The binding site on the eukaryotic Costars family protein ST45-2 poses a problem of mixed chemistry. Across its helices and loops, charged and amide side chains lie beside leucine, valine and phenylalanine, so a partner has to cover nonpolar surface while compensating polar groups for the water they lose.

The target sequence is: MNVEEEIQKLEEEIHRLGSLQSDGSYKVTFGVLFNDDRCANIFEALVGTLRAAKKRKIVAFPGELLLQGVHDKVEITLRPPPPPPQAVAATS

The starting design, a 94-residue minibinder, is: NARGLSPRKRAQKLRQNTSLFRAVMEMFREAAEAGDTRYVAEAHEGNIETLGFIIMYLPESKVAEMERLKEELARATDPASQERVLEQVDRFLN

Predicted complex (target, then binder):
């Protein structure tokens, strides 16, 4: 599974495990993701997938280090998808 | 309690914590290369903690050697010696 596929699966799992916010984003803590049995079977290196998603601005979380136990309460925010490109008729 | 887990669950936890160790080891290398001494120290402590979790799920026959490596890592005071022990741990887990 390549990085893009892993990030897509990460989005799906955050939708499943997280809570929808009023702005369309989803929030879930690192501990919930790390300890979830399904996530444990999907992601070979969950923290690597999270860091790759953060670099791509798909998710946000504070700091660089995510450790089991220590960072279980760190919130991972999945951003809502960007609006469609200018091909939308409303702009032209 | 780790000993109360099914063999399948123990294997899952071991794999999960091994993957975490490797991610923290990569973060350690990045911080050391960048000269970020505070971040190096945080990653080092994180590696030691993660080995503690790995030991909980290791087969009994492997526990003594991992404990030795964890103690050796804890005694290493500079990033170069810390990385050498991390590589030994990584090889042992393969």
């Amino acid at each position: 599974m390549n990085v893009e596929e892993e990030i897509q699966k990460l989005e799906e799992e955050i939708h499943r495990l997280g809570s929808l916010q009023s702005d369309g984003s989803y929030k879930v803590t690192f501990g919930v993701l790390f300890n979830d049995d399904r996530c444990a079977n999907i992601f070979e290196a969950l923290v690597g997938t999270l860091r790759a998603a953060k670099k791509r601005k798909i998710v946000a979380f504070p700091g660089e280090l995510l450790l089991q136990g220590v960072h279980d309460k760190v919130e991972i925010t999945l951003r809502p998808p960007p609006p469609p490109p200018q091909a939308v008729a409303a702009t032209s | 309690n780790a000993r109360g887990l099914s063999p399948r669950k123990r294997a899952q936890k071991l794999r999960q914590n091994t993957s975490l160790f490797r991610a923290v080891m990569e973060m350690f290398r990045e911080a050391a290369e960048a000269g970020d001494t505070r971040y190096v120290a945080e990653a080092h402590e994180g590696n030691i903690e993660t080995l503690g979790f790995i030991i909980m799920y290791l087969p009994e026959s492997k526990v003594a050697e991992m404990e030795r490596l964890k103690e050796e890592l804890a005694r290493a005071t500079d990033p170069a010696s810390q990385e050498r022990v991390l590589e030994q741990v990584d090889r042992f887990l393969n």

All structures here are computed, and the effect of each substitution is inferred from the predicted interface rather than measured. The binder meets the target with helices 1 and 2, and each variant is compared with the parent, the best design up to that point.

E49I replaces Glu49 in binder helix 2, which only grazes target Gln68 and Val70. Carrying E49I, the binder is predicted to bind far better than the parent. Ile49 rests against target Val70, while binder Gln16 gains contact with target Ala40 and binder Val24 eases away from target Leu67. A branched hydrocarbon probably suits the valine better than a carboxylate, which is costly to shield from water. E49I is carried forward.

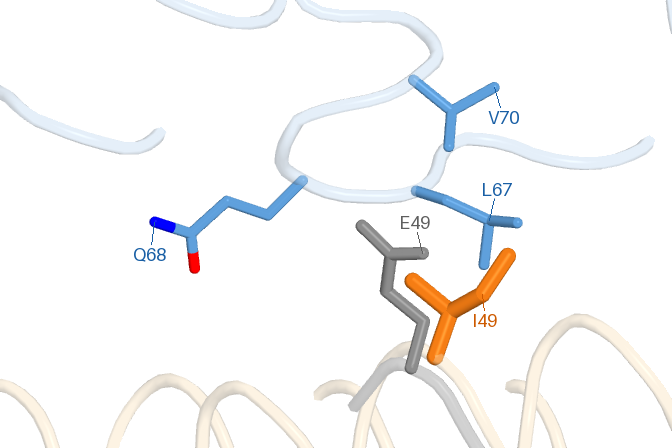
E49I beside target Leu67, Gln68 and Val70, with the old side chain in gray, the new one in orange and target residues in blue. Dashes in these pictures mark polar contacts in a single prediction; the text counts only contacts that most of the models share.

E42D shortens Glu42, a helix 2 residue in marginal contact with target Leu65. Placed in the parent, it leaves modelled binding about where it was. Asp42 meets Leu65 just as lightly, suggesting that neither acid contributes much, and the parent keeps Glu42.

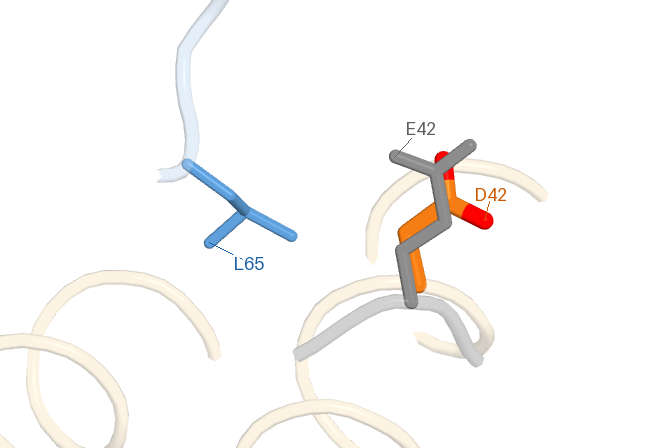
E42D shown with target Leu65.

K9S exchanges Lys9 of helix 1, which forms a salt bridge with target Asp37, for a small neutral residue. The variant suffers a large loss of predicted affinity. Ser9 has no stable partner on the target, although binder Leu20 and Tyr39 gain contacts with target Gln68 and Leu65, respectively. The likely cost is the missing positive charge near Asp37.

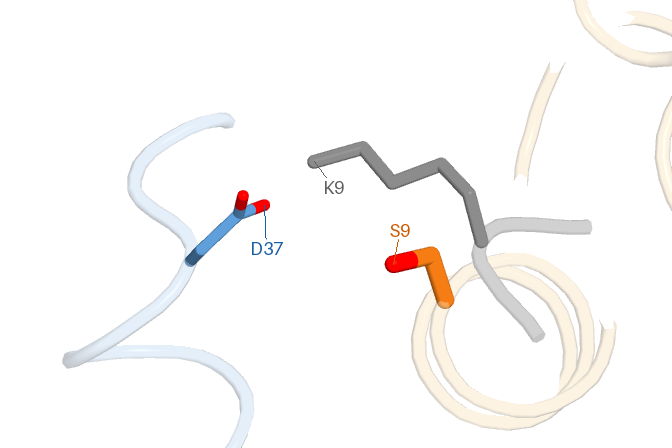
K9S shown with target Asp37.

N17L alters Asn17 in helix 1, a hydrogen-bonding partner of target Gln68. Computed affinity is far lower than the parent's. Leu17 still lies against Gln68 but cannot hydrogen-bond to it, so it probably covers a polar amide without satisfying it.

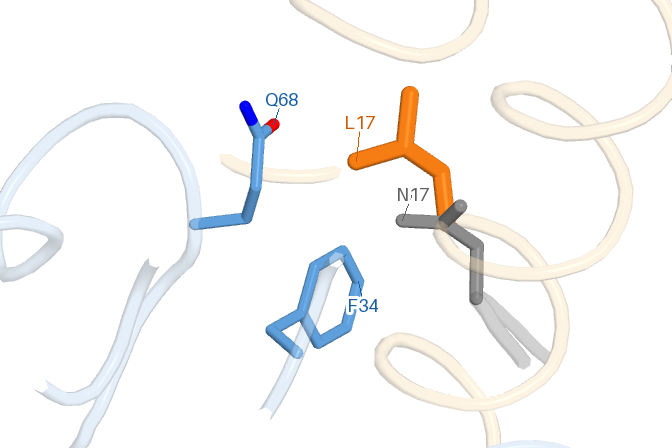
N17L beside target Phe34 and Gln68.

S6P puts proline in a binder loop, where Ser6 makes no lasting contact with the target. It leaves the predicted interaction essentially alone and is not retained. Pro6 also stays clear of the target, and the loop appears to tolerate the more rigid residue.

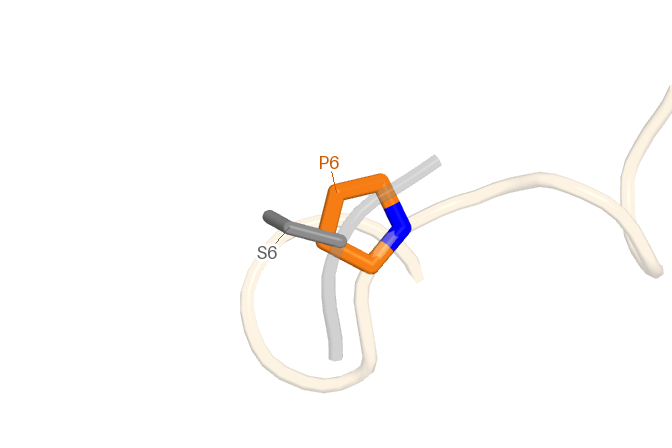
S6P, with no target residue near enough to draw.

Q12K changes Gln12 of helix 1, which sits against target Ala40 and hydrogen-bonds to target Asn41. The substitution severely compromises expected affinity. Lys12 keeps the Ala40 contact and forms a salt bridge with target Asp37, but the bond to Asn41 is gone. Because binder Lys9 already pairs with Asp37, another charge there may be a poor trade for the amide's hydrogen bond.

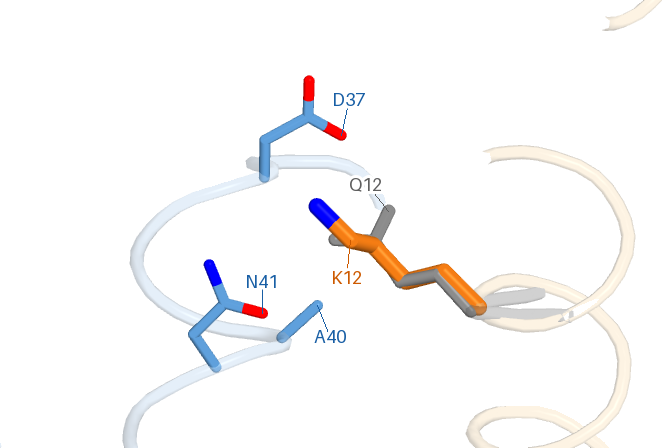
Q12K among target Asp37, Ala40 and Asn41.

A43Q enlarges Ala43, a helix 2 residue that just reaches target Leu65. With A43Q, the binder is predicted to bind far worse than the parent. Gln43 holds no consistent contact with the target. The loss of so light a contact does not explain the size of the effect, though the position may lack room for a long polar side chain.

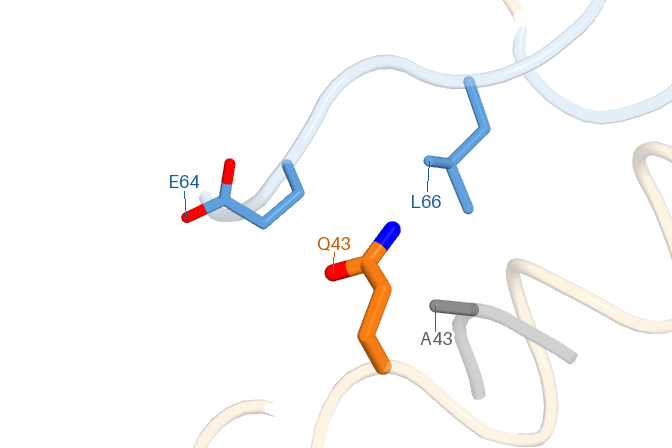
A43Q shown with target Glu64 and Leu66.

K9E reverses the charge of binder Lys9, the salt-bridge partner of target Asp37. In the parent, it shifts modelled binding sharply for the worse. Glu9 finds no steady partner, and binder Met27 loses its contact with target Arg51. Repulsion between the acids is plausible, but the serine variant suggests that removing the positive charge is damaging enough.

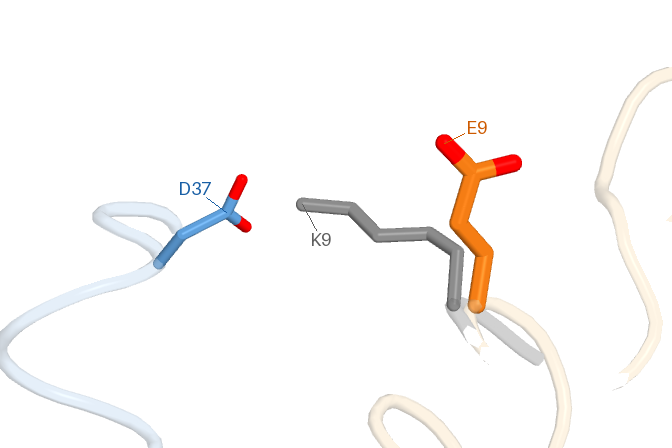
K9E shown with target Asp37.

K13H replaces Lys13 in helix 1, which donates a hydrogen bond to target Asn35. This variant loses much of its predicted affinity. His13 does not engage the target reliably, probably because its shorter, stiffer side chain cannot span the distance that lysine does.

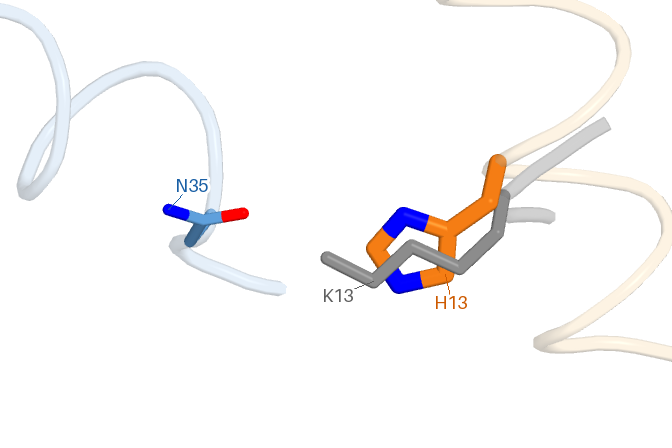
K13H shown with target Asn35.

V24D introduces an acid at Val24 of helix 1, which lightly brushes target Leu65 and Leu67. Relative to the parent, computed affinity is far lower. The prediction gives no trustworthy arrangement of the complex, so contacts cannot be assigned to Asp24. A charge next to these leucines is likely unfavorable, and aspartate may also destabilize the helix.

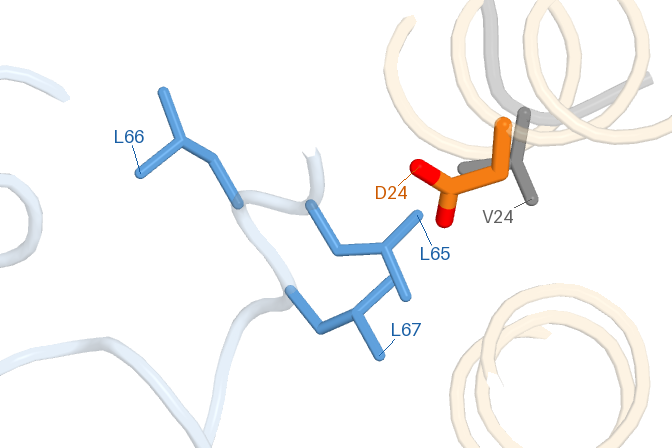
V24D with target Leu65, Leu66 and Leu67.

A23V adds bulk at Ala23, where helix 1 rests on target Val47. It strengthens the predicted interaction and joins E49I in the parent. Val23 makes light contacts spread across target Ala45, Val47, Gly48 and Arg51. The larger nonpolar side chain may fill this patch more completely, although no single close contact accounts for the gain.

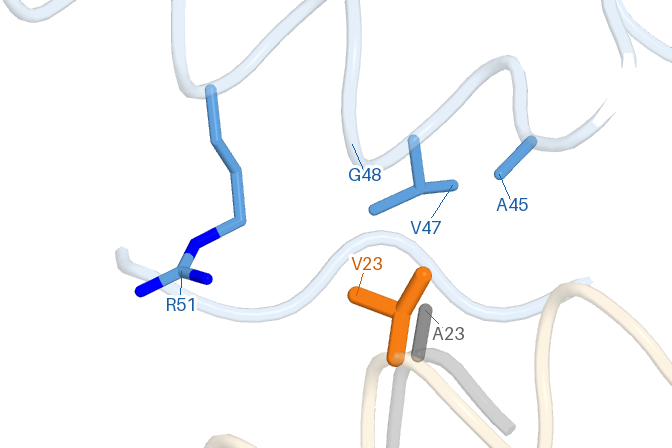
A23V among target Ala45, Val47, Gly48 and Arg51.

Y39L replaces the aromatic Tyr39 of helix 2, which lies against target Glu64. The substitution boosts expected affinity and is also carried forward. Leu39 maintains the contact with Glu64, and binder Glu42 now settles against target Leu65. The smaller side chain may let helix 2 seat more closely on this target loop.

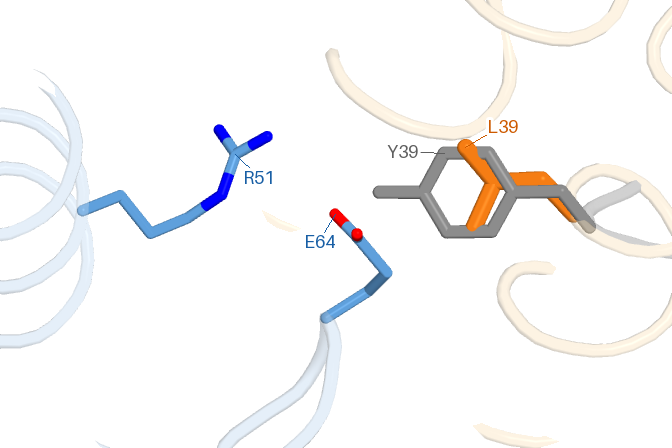
Y39L shown with target Arg51 and Glu64.

F53L removes the ring of Phe53, a helix 2 residue that leans on target Gln68. Carrying F53L, the binder is predicted to bind worse than the parent. Leu53 still meets Gln68, and binder Ile49 gains contact with target Leu67. However, binder Arg15 loses its hydrogen bond to the backbone of target Glu44, and binder Glu42 no longer presses on target Leu65. A flat ring may fit the glutamine amide better, helping to hold the rest of the interface in place.

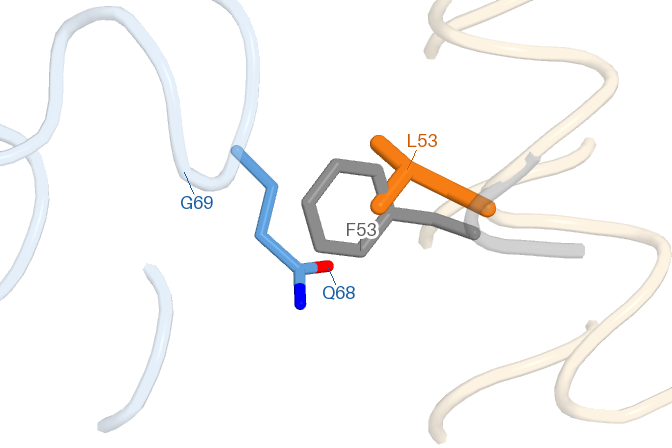
F53L beside target Gln68 and Gly69.

E42R reverses the charge of binder Glu42, which in the current parent rests against target Leu65. It leaves modelled binding roughly unchanged and is not adopted. Arg42 only skims target Glu64 and Leu65, forming no salt bridge. Together with E42D, this suggests that neither charge nor length matters much here.

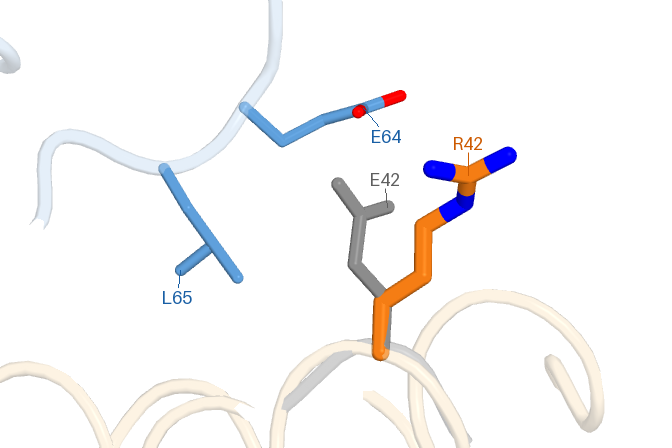
E42R beside target Glu64 and Leu65.

K9R swaps binder Lys9, still paired with target Asp37, for arginine. The variant keeps about the same predicted affinity, and the parent retains lysine. Arg9 contacts Asp37 only loosely. Set against the serine and glutamate variants, this implies that a positive charge near Asp37 matters more than the exact geometry of the salt bridge.

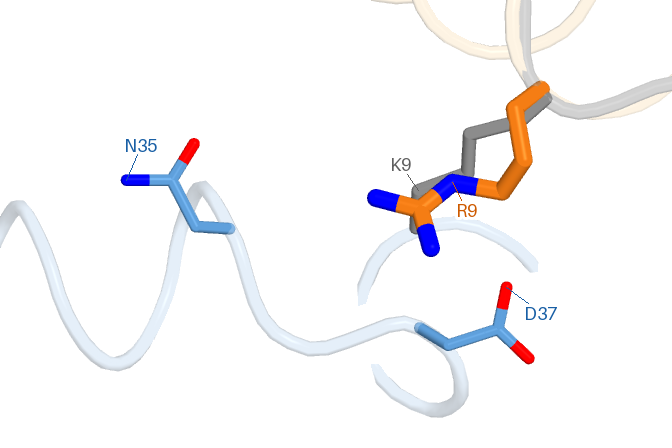
K9R with target Asn35 and Asp37.

F53Y adds a hydroxyl to binder Phe53, the ring next to target Gln68. Computed affinity is similar to that of the parent, which stays as it is. Tyr53 preserves the Gln68 contact, while binder Arg8 loses a salt bridge with target Asp37 at no evident net cost. The contrast with leucine supports a preference for an aromatic ring at this position.

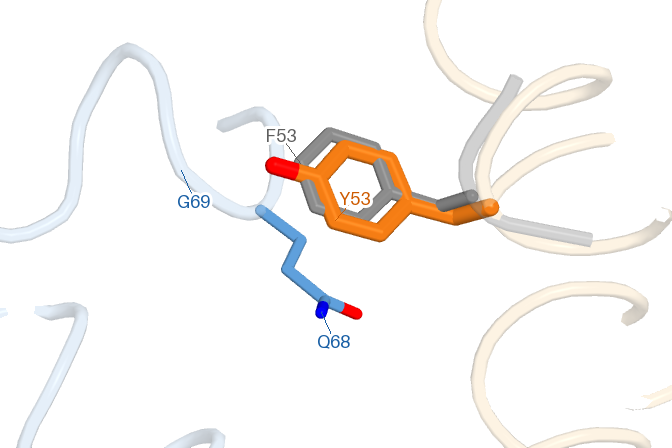
F53Y beside target Gln68 and Gly69.

G46Y places a large ring at Gly46, where helix 2 comes just within reach of target Leu67. It greatly weakens the predicted interaction. Tyr46 lies against target Leu65, Leu67 and His71, but binder Met27 and Glu42 lose their close contacts with target Glu64 and Leu65, respectively. The hydrogen bond from binder Arg15 to the backbone of target Glu44 also disappears. The ring probably acts as a wedge, gaining local contacts at the expense of the wider fit.

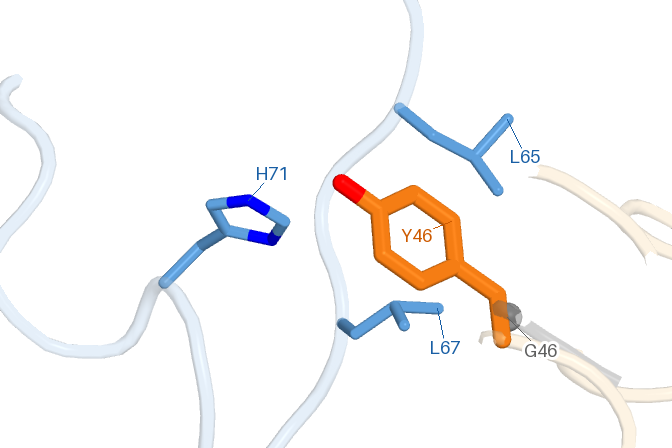
G46Y among target Leu65, Leu67 and His71.

The best design in the series is E49I+A23V+Y39L, which has a confidently modelled interface and is predicted to bind far better than the starting design.

Its sequence is: NARGLSPRKRAQKLRQNTSLFRVVMEMFREAAEAGDTRLVAEAHEGNIITLGFIIMYLPESKVAEMERLKEELARATDPASQERVLEQVDRFLN

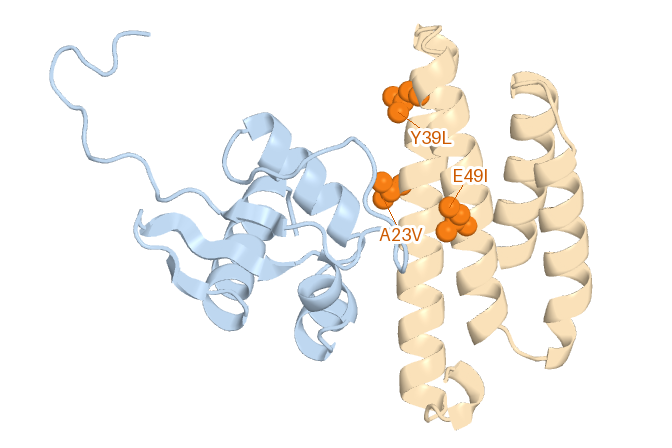
The whole complex of the E49I+A23V+Y39L binder (pale orange) with the target (pale blue), with the substituted side chains as orange spheres.

For this target, the predictions favor a binder whose helix 1 begins with a well-matched polar face. That means lysine or arginine at position 9 near target Asp37, and hydrogen bonds from binder Gln12, Lys13 and Asn17 to target Asn41, Asn35 and Gln68, respectively. Binder Arg8 also pairs with Asp37, and binder Arg15, Gln16 and Ser19 bond to the target backbone, although no variant tests them. Farther along, the favored face is nonpolar, with binder Val23 on target Val47 and binder Val24 on target Leu65, flanked by the binder's untested Leu20 and Met27.

On helix 2, the predictions favor leucine at position 39 against target Glu64, isoleucine at 49 against target Val70, and an aromatic ring at 53 against target Gln68. Binder positions 43 and 46 appear best kept small, whereas position 42 and loop position 6 tolerate the changes tried. The predictions argue against removing the positive charge at position 9, giving up the hydrogen bonds of helix 1, placing acids at 24 or 49, and adding bulk at 43 or 46, even where the new side chain makes contacts of its own.